# Reading a minibinder's interface with a protein E-like domain, swap by swap

The target is a surface-adhesin protein E-like domain-containing protein from Alphaproteobacteria, possibly just one domain of it: MWKISVSALLSTLASSASASVEWVQVSKDDFSTVYMDPGSRRTSPDGIVTVDALTDYDAASPKAAAFGLAEKGLSEIEKVSLDCANRKYRSEGGGWRQGQMGQGRITKPYPPKDEWSPVPPYYDGLFAKVCASRSSDERSDRFEPSGA

The starting design is a 65-residue minibinder: EEILSEKDLENVEKILDKMLESAKDDSDAQKKVIDLIMDLKKIYPKNSKILDEFLKIIKEKIASQ

All structures and binding changes here are computed by a model, not measured.

The binder's first helix makes most of the starting contacts. Its Lys14 and Lys18 reach the target's acidic strand residues Glu76 and Glu78, among the aromatic rings of Tyr89, Trp96, Tyr110 and Tyr122. Elsewhere, Phe67 projects from a target helix and meets binder Leu4, Val12, Ile15, Leu36 and Leu40. Each round edits the best design so far, called the reference.

## Round 1: D39N

The D39N variant is predicted to bind about as tightly as the reference. Binder Asp39, in helix 2, has no steady target contact, and asparagine only grazes target Ala66. The charge seems to matter little at this peripheral position, and the reference stays.

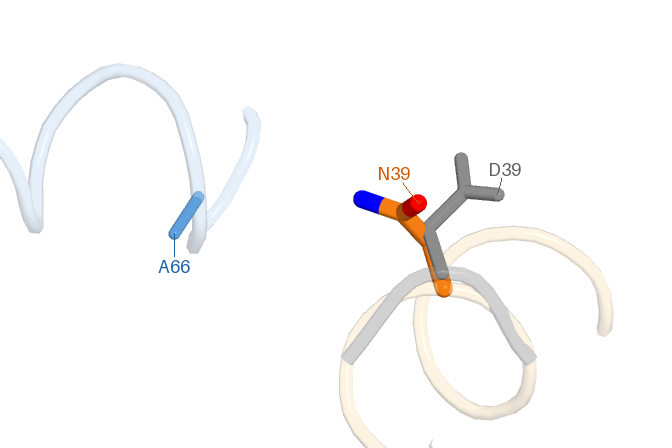
D39N beside target Ala66, with the old side chain gray, the new one orange and target residues blue. These views use one predicted model apiece and draw its polar contacts as dashes; the text goes by what most predictions agree on, which may be fewer bonds.

## Round 2: L4I and K18N

Per the model, binding after L4I and K18N drops sharply. In the reference, binder loop residue Leu4 rests on target Phe67. Lys18 forms a salt bridge with target Glu78, hydrogen-bonds to Tyr89 and lies against Trp96 and Tyr110. The variant cannot be placed reliably. Short, neutral asparagine seems a poor substitute for lysine, but either swap could be responsible.

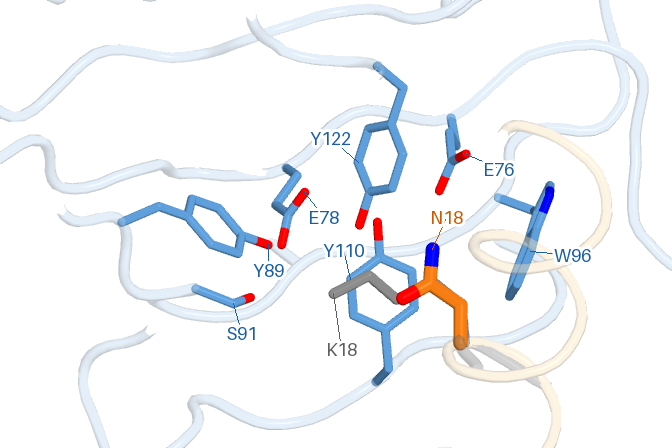
K18N, laid onto the earlier pose, near target Glu78, Tyr89, Trp96 and Tyr110.

## Round 3: K18R and K61L

Once K18R and K61L are in the sequence, predicted affinity is lower. Binder Arg18 keeps target Glu78 and Tyr110 but loses Tyr89 and Trp96, and its neighbours Lys14, Ile15 and Ser22 also shed contacts. Position 61, in helix 3, makes no steady contact either way. Suspicion falls on arginine, though this pair cannot isolate it.

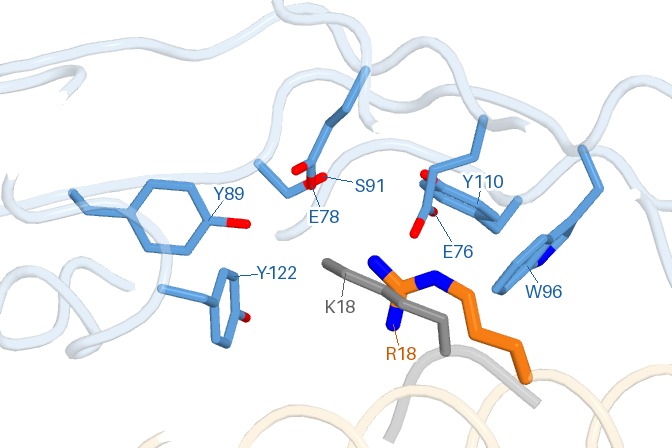
K18R among target Glu78, Tyr89, Trp96 and Tyr110.

## Round 4: N11Q

The N11Q form is expected to grip the target far less tightly. Binder Asn11, in helix 1, hydrogen-bonds to target Asp29 and Ser32 and touches Phe31. Glutamine keeps Ser32 and Phe31 and trades Asp29 for Tyr122, while binder Ile15 loses target Tyr57. The amide group is the same, so the extra methylene probably spoils a close fit.

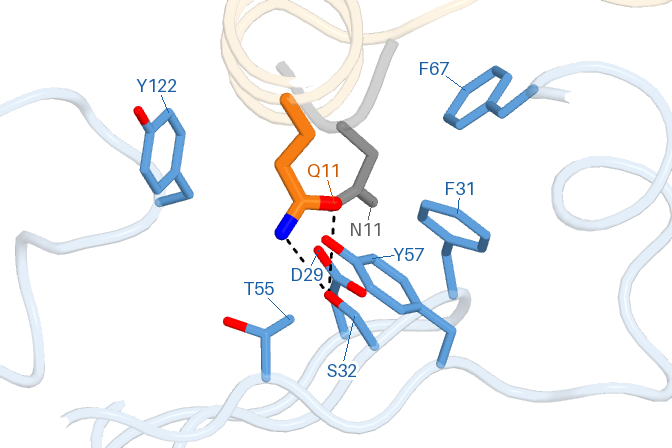
N11Q with target Asp29, Phe31, Ser32 and Tyr122.

## Round 5: D17E

D17E tightens the binder's modelled grip. Asp17, in helix 1, has no steady partner, whereas glutamate hydrogen-bonds to target Tyr122. Here an extra methylene appears to supply useful reach without changing the charge. D17E is carried forward in the new reference.

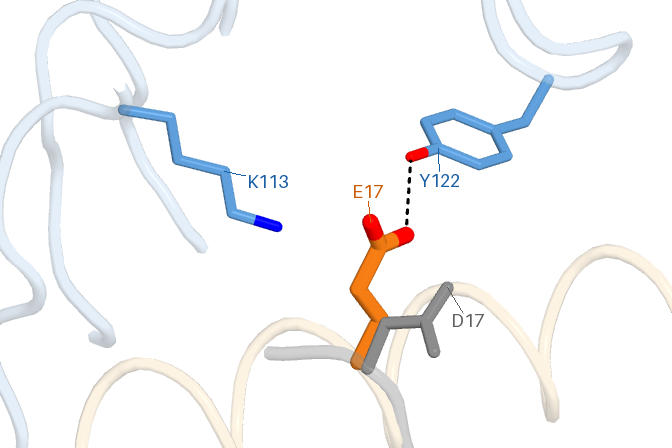
D17E with target Lys113 and Tyr122.

## Round 6: K18R

In the prediction, the K18R variant engages the target much less strongly than the reference. Arginine forms salt bridges with target Glu76 and Glu78 and hydrogen bonds with Tyr89 and Tyr110, but leaves Trp96. Binder Asn11 loses its hydrogen bonds and Lys14 switches from target Thr55 to Tyr57, although binder Lys7 gains a salt bridge. The broad guanidinium group may find polar partners at the expense of the surrounding fit.

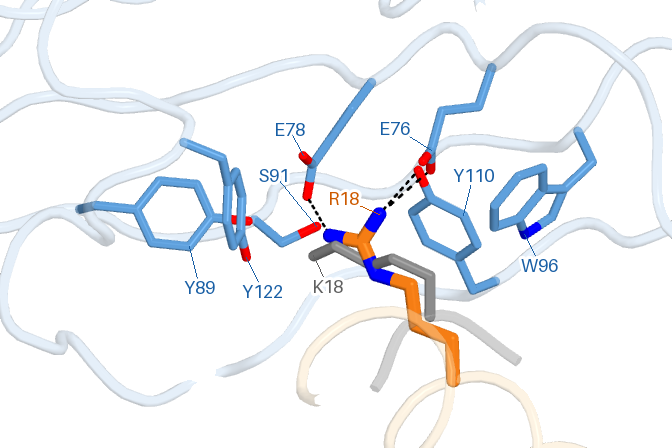
K18R with target Glu76, Glu78, Tyr89, Trp96 and Tyr110.

## Round 7: K7N

The complex with the K7N variant is predicted to be less tight than the reference. At this helix 1 position, both side chains touch target Asp29. Farther along, binder Glu21 loses its packing against target Tyr110. These contacts do not clearly explain the decline.

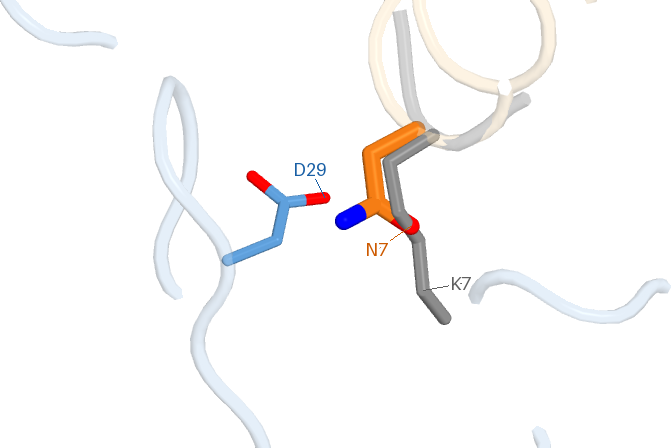
K7N beside target Asp29.

## Round 8: K14M and S22L

Computed binding after K14M and S22L falls steeply. In the reference's first helix, Lys14 hydrogen-bonds to target Thr55 and leans on Tyr122, while Ser22 touches target Lys108. The variant has no dependable pose. Both swaps remove hydrogen-bonding groups and leucine adds bulk, but their effects cannot be separated.

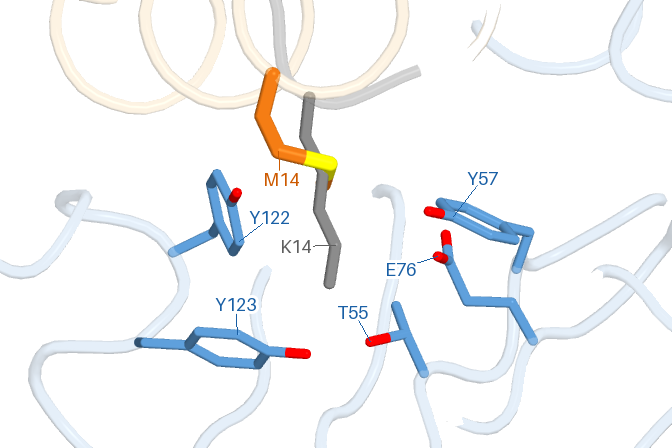
K14M near target Thr55, Tyr57, Glu76 and Tyr122.

## Round 9: V12K

With V12K in the sequence, expected affinity is far lower. Binder Val12, in helix 1, belongs to the hydrophobic cluster around target Phe67. Where the variant sits is uncertain, but lysine would plausibly bring a long, charged side chain into a place where giving up water is costly.

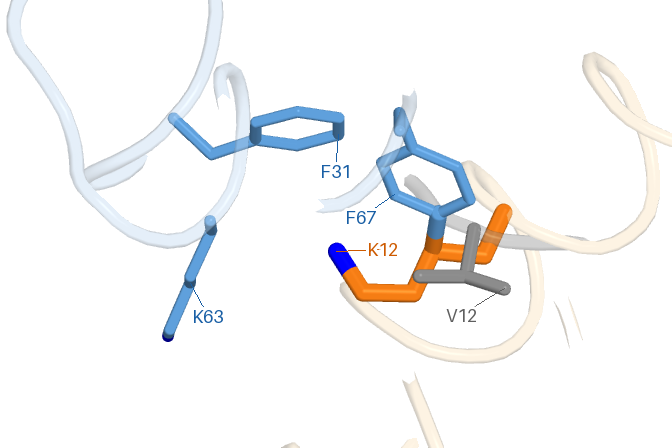
V12K near target Phe31, Lys63 and Phe67.

## Round 10: Y44A

The Y44A form is predicted to hold the target much less tightly. Binder Tyr44, in a loop, only brushes target Lys63, Ala66 and Phe67, yet with alanine the model finds no convincing arrangement. Such light contacts do not explain the loss. The ring may support the binder's own shape.

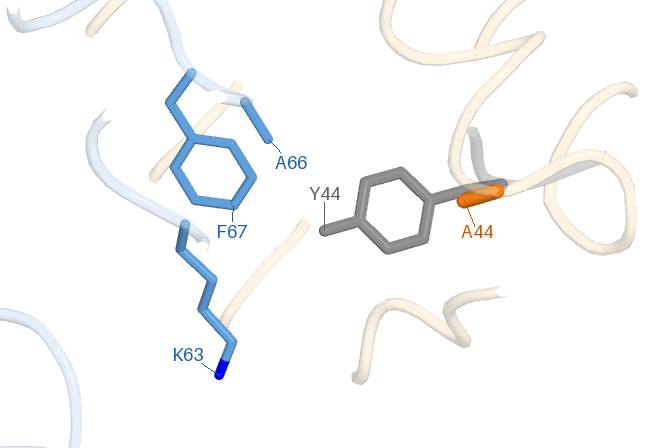
Y44A, laid onto the earlier pose, near target Lys63, Ala66 and Phe67.

## Round 11: A29I and I43V

A29I and I43V together greatly loosen the modelled grip. Both lie in binder helix 2, where Ala29 has no steady target contact and Ile43 touches target Ala66. The variant's placement is unresolved. Added bulk at 29 or reduced packing at 43 could each be responsible.

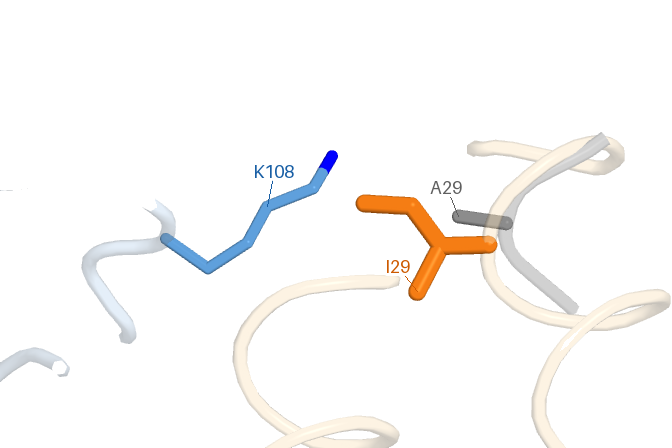
A29I, laid onto the earlier pose, near target Lys108.

## Round 12: Y44E

The Y44E variant is computed to engage the target far less strongly than the reference. As with alanine, no reliable pose emerges. A negative charge near target Lys63 might look attractive, but both replacements remove the binder's aromatic ring beside target Ala66 and Phe67, suggesting that the ring matters.

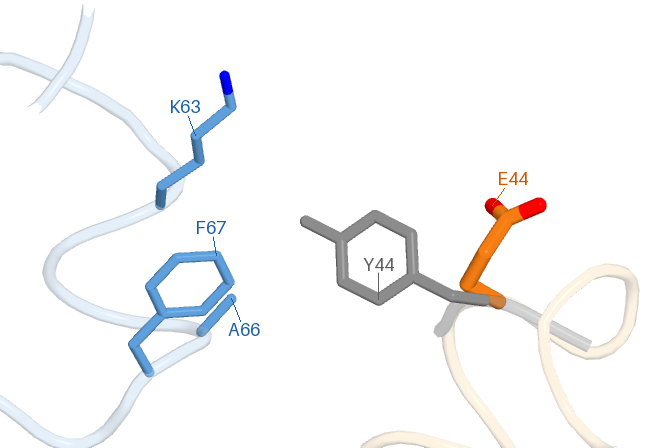
Y44E, laid onto the earlier pose, near target Lys63, Ala66 and Phe67.

## Round 13: S22Y and A29F

The variant with S22Y and A29F is predicted to bind much less tightly than the reference. Beforehand, binder Ser22 touches target Lys108 and Ala29 has no steady partner; afterwards, the complex cannot be modelled with confidence. Large rings at these small positions may crowd the interface or the binder's own helices, though neither is tested alone.

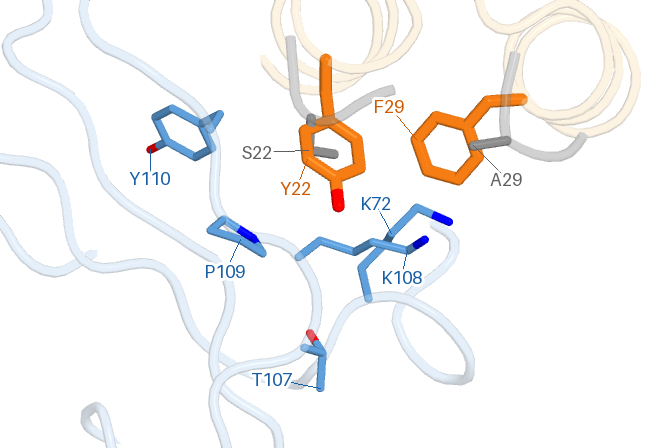
S22Y and A29F near target Lys72, Lys108, Pro109 and Tyr110.

## Round 14: E21L and L36I

Per the model, binding after E21L and L36I moves upward. In binder helix 1, position 21 gives up its salt bridge with target Lys113, and leucine only skims Tyr110 and Pro111. In helix 2, Ile36 keeps target Phe67 and adds Gly68.

The contacts also shift elsewhere. Binder Lys7 moves from target Asp29 to Pro121. Binder Asn11 releases Asp29 and Ser32, meets Pro121 and hydrogen-bonds to the Tyr122 backbone. Better overall seating may outweigh the lost salt bridge, but neither swap can take the credit alone. Both join D17E in the reference.

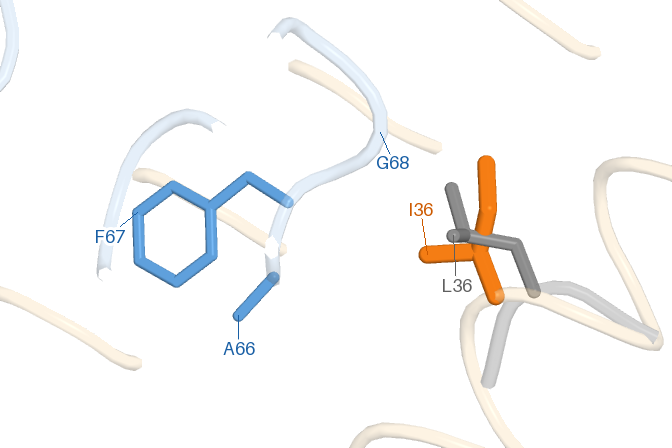
L36I with target Ala66, Phe67 and Gly68.

## Round 15: E10I and K32E

Once E10I and K32E are introduced, predicted affinity is much lower. Binder position 10, in helix 1, touches target Pro121 before and after. Position 32, in helix 2, goes from no steady contact to a salt bridge with target Lys72. Meanwhile, binder Lys14 loses its packing against target Tyr89 and Pro120, which may cost more than the new bridge provides. Which swap causes this is unclear.

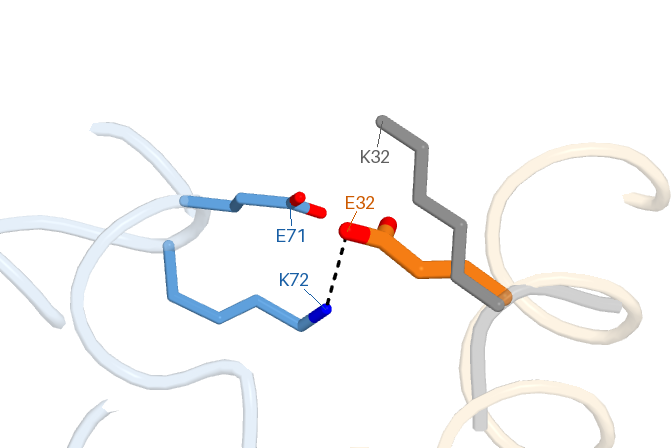
K32E with target Glu71 and Lys72.

## Round 16: K18R

The K18R form of the current reference is expected to grip far less tightly. Arginine keeps the salt bridges to target Glu76 and Glu78 and hydrogen-bonds to Tyr89 and Tyr110 in place of Tyr122. Binder Ile15 and Ser22 gain contacts, but Asn11 and Lys14 lose some. Every Arg18 variant lacks the Trp96 contact and disturbs its neighbours, suggesting that slimmer lysine fits this site better.

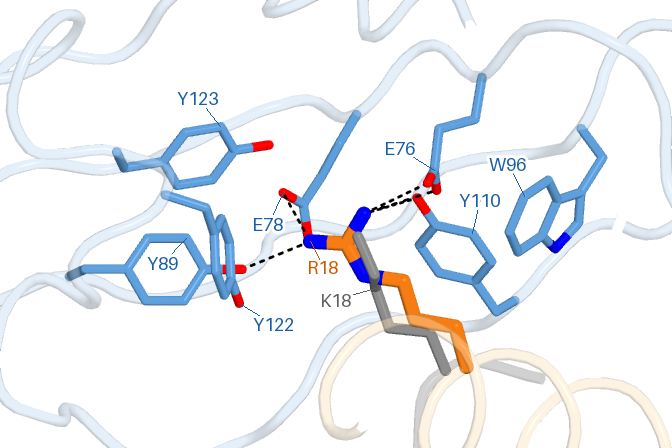
K18R amid target Glu76, Glu78, Trp96, Tyr110 and Tyr122.

## Round 17: N11Q and L16F

N11Q and L16F greatly loosen the predicted grip. Binder Gln11 reaches target Phe31 and Ser32 but loses Pro121 and the Tyr122 backbone bond. Phe16, replacing a helix 1 leucine with no steady contact, merely grazes target Phe67. Despite gains at binder Lys7 and Ile15, Lys14 loses target Tyr89, Ser117 and Pro120. Round 4 makes glutamine the likelier cause, without clearing phenylalanine.

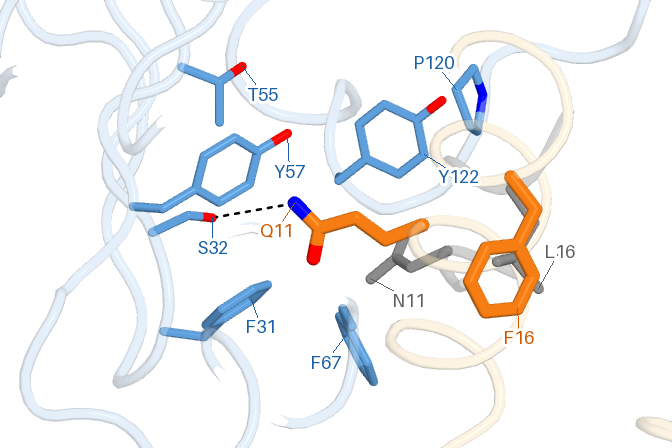
N11Q and L16F with target Phe31, Ser32, Phe67 and Tyr122.

## The resulting design: D17E, E21L and L36I

The best design comes from round 14 and is predicted to bind far better than the start: EEILSEKDLENVEKILEKMLLSAKDDSDAQKKVIDIIMDLKKIYPKNSKILDEFLKIIKEKIASQ

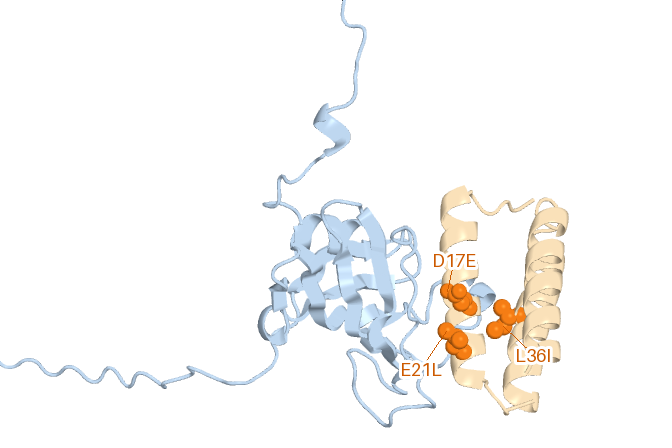
The whole final complex, with the target pale blue, the binder pale orange and the D17E, E21L and L36I side chains as orange spheres.

## What this target wants

The predictions favor a helix that presents lysines to the target's acidic and aromatic patch. In the confidently modelled final interface, binder Lys18 pairs with target Glu76 and Glu78 while lying against Trp96 and Tyr110, a setting suited to a charged tip on a slender hydrocarbon chain. Binder Lys14 rests against target Tyr89, Pro120 and Tyr122 and hydrogen-bonds to Ser117. Length matters nearby: asparagine is favored over glutamine at binder position 11, and glutamate over aspartate at 17, where it ends up paired with target Lys113.

Around target Phe67 and Leu69, the favored surface is hydrophobic, supplied by binder Leu4, Val12, Ile15, Met19, Ile36 and Leu40. Tyr44 appears worth keeping despite its slight contact. Leu21 and Ile36 are supported only as a pair, and the case for small residues at 22 and 29 also rests on combined swaps.

In the binder, the predictions argue against arginine at 18, glutamine at 11, lysine at 12, asparagine at 7, and alanine or glutamate at 44. They also caution against adding a salt bridge when neighbouring side chains lose their fit along the way.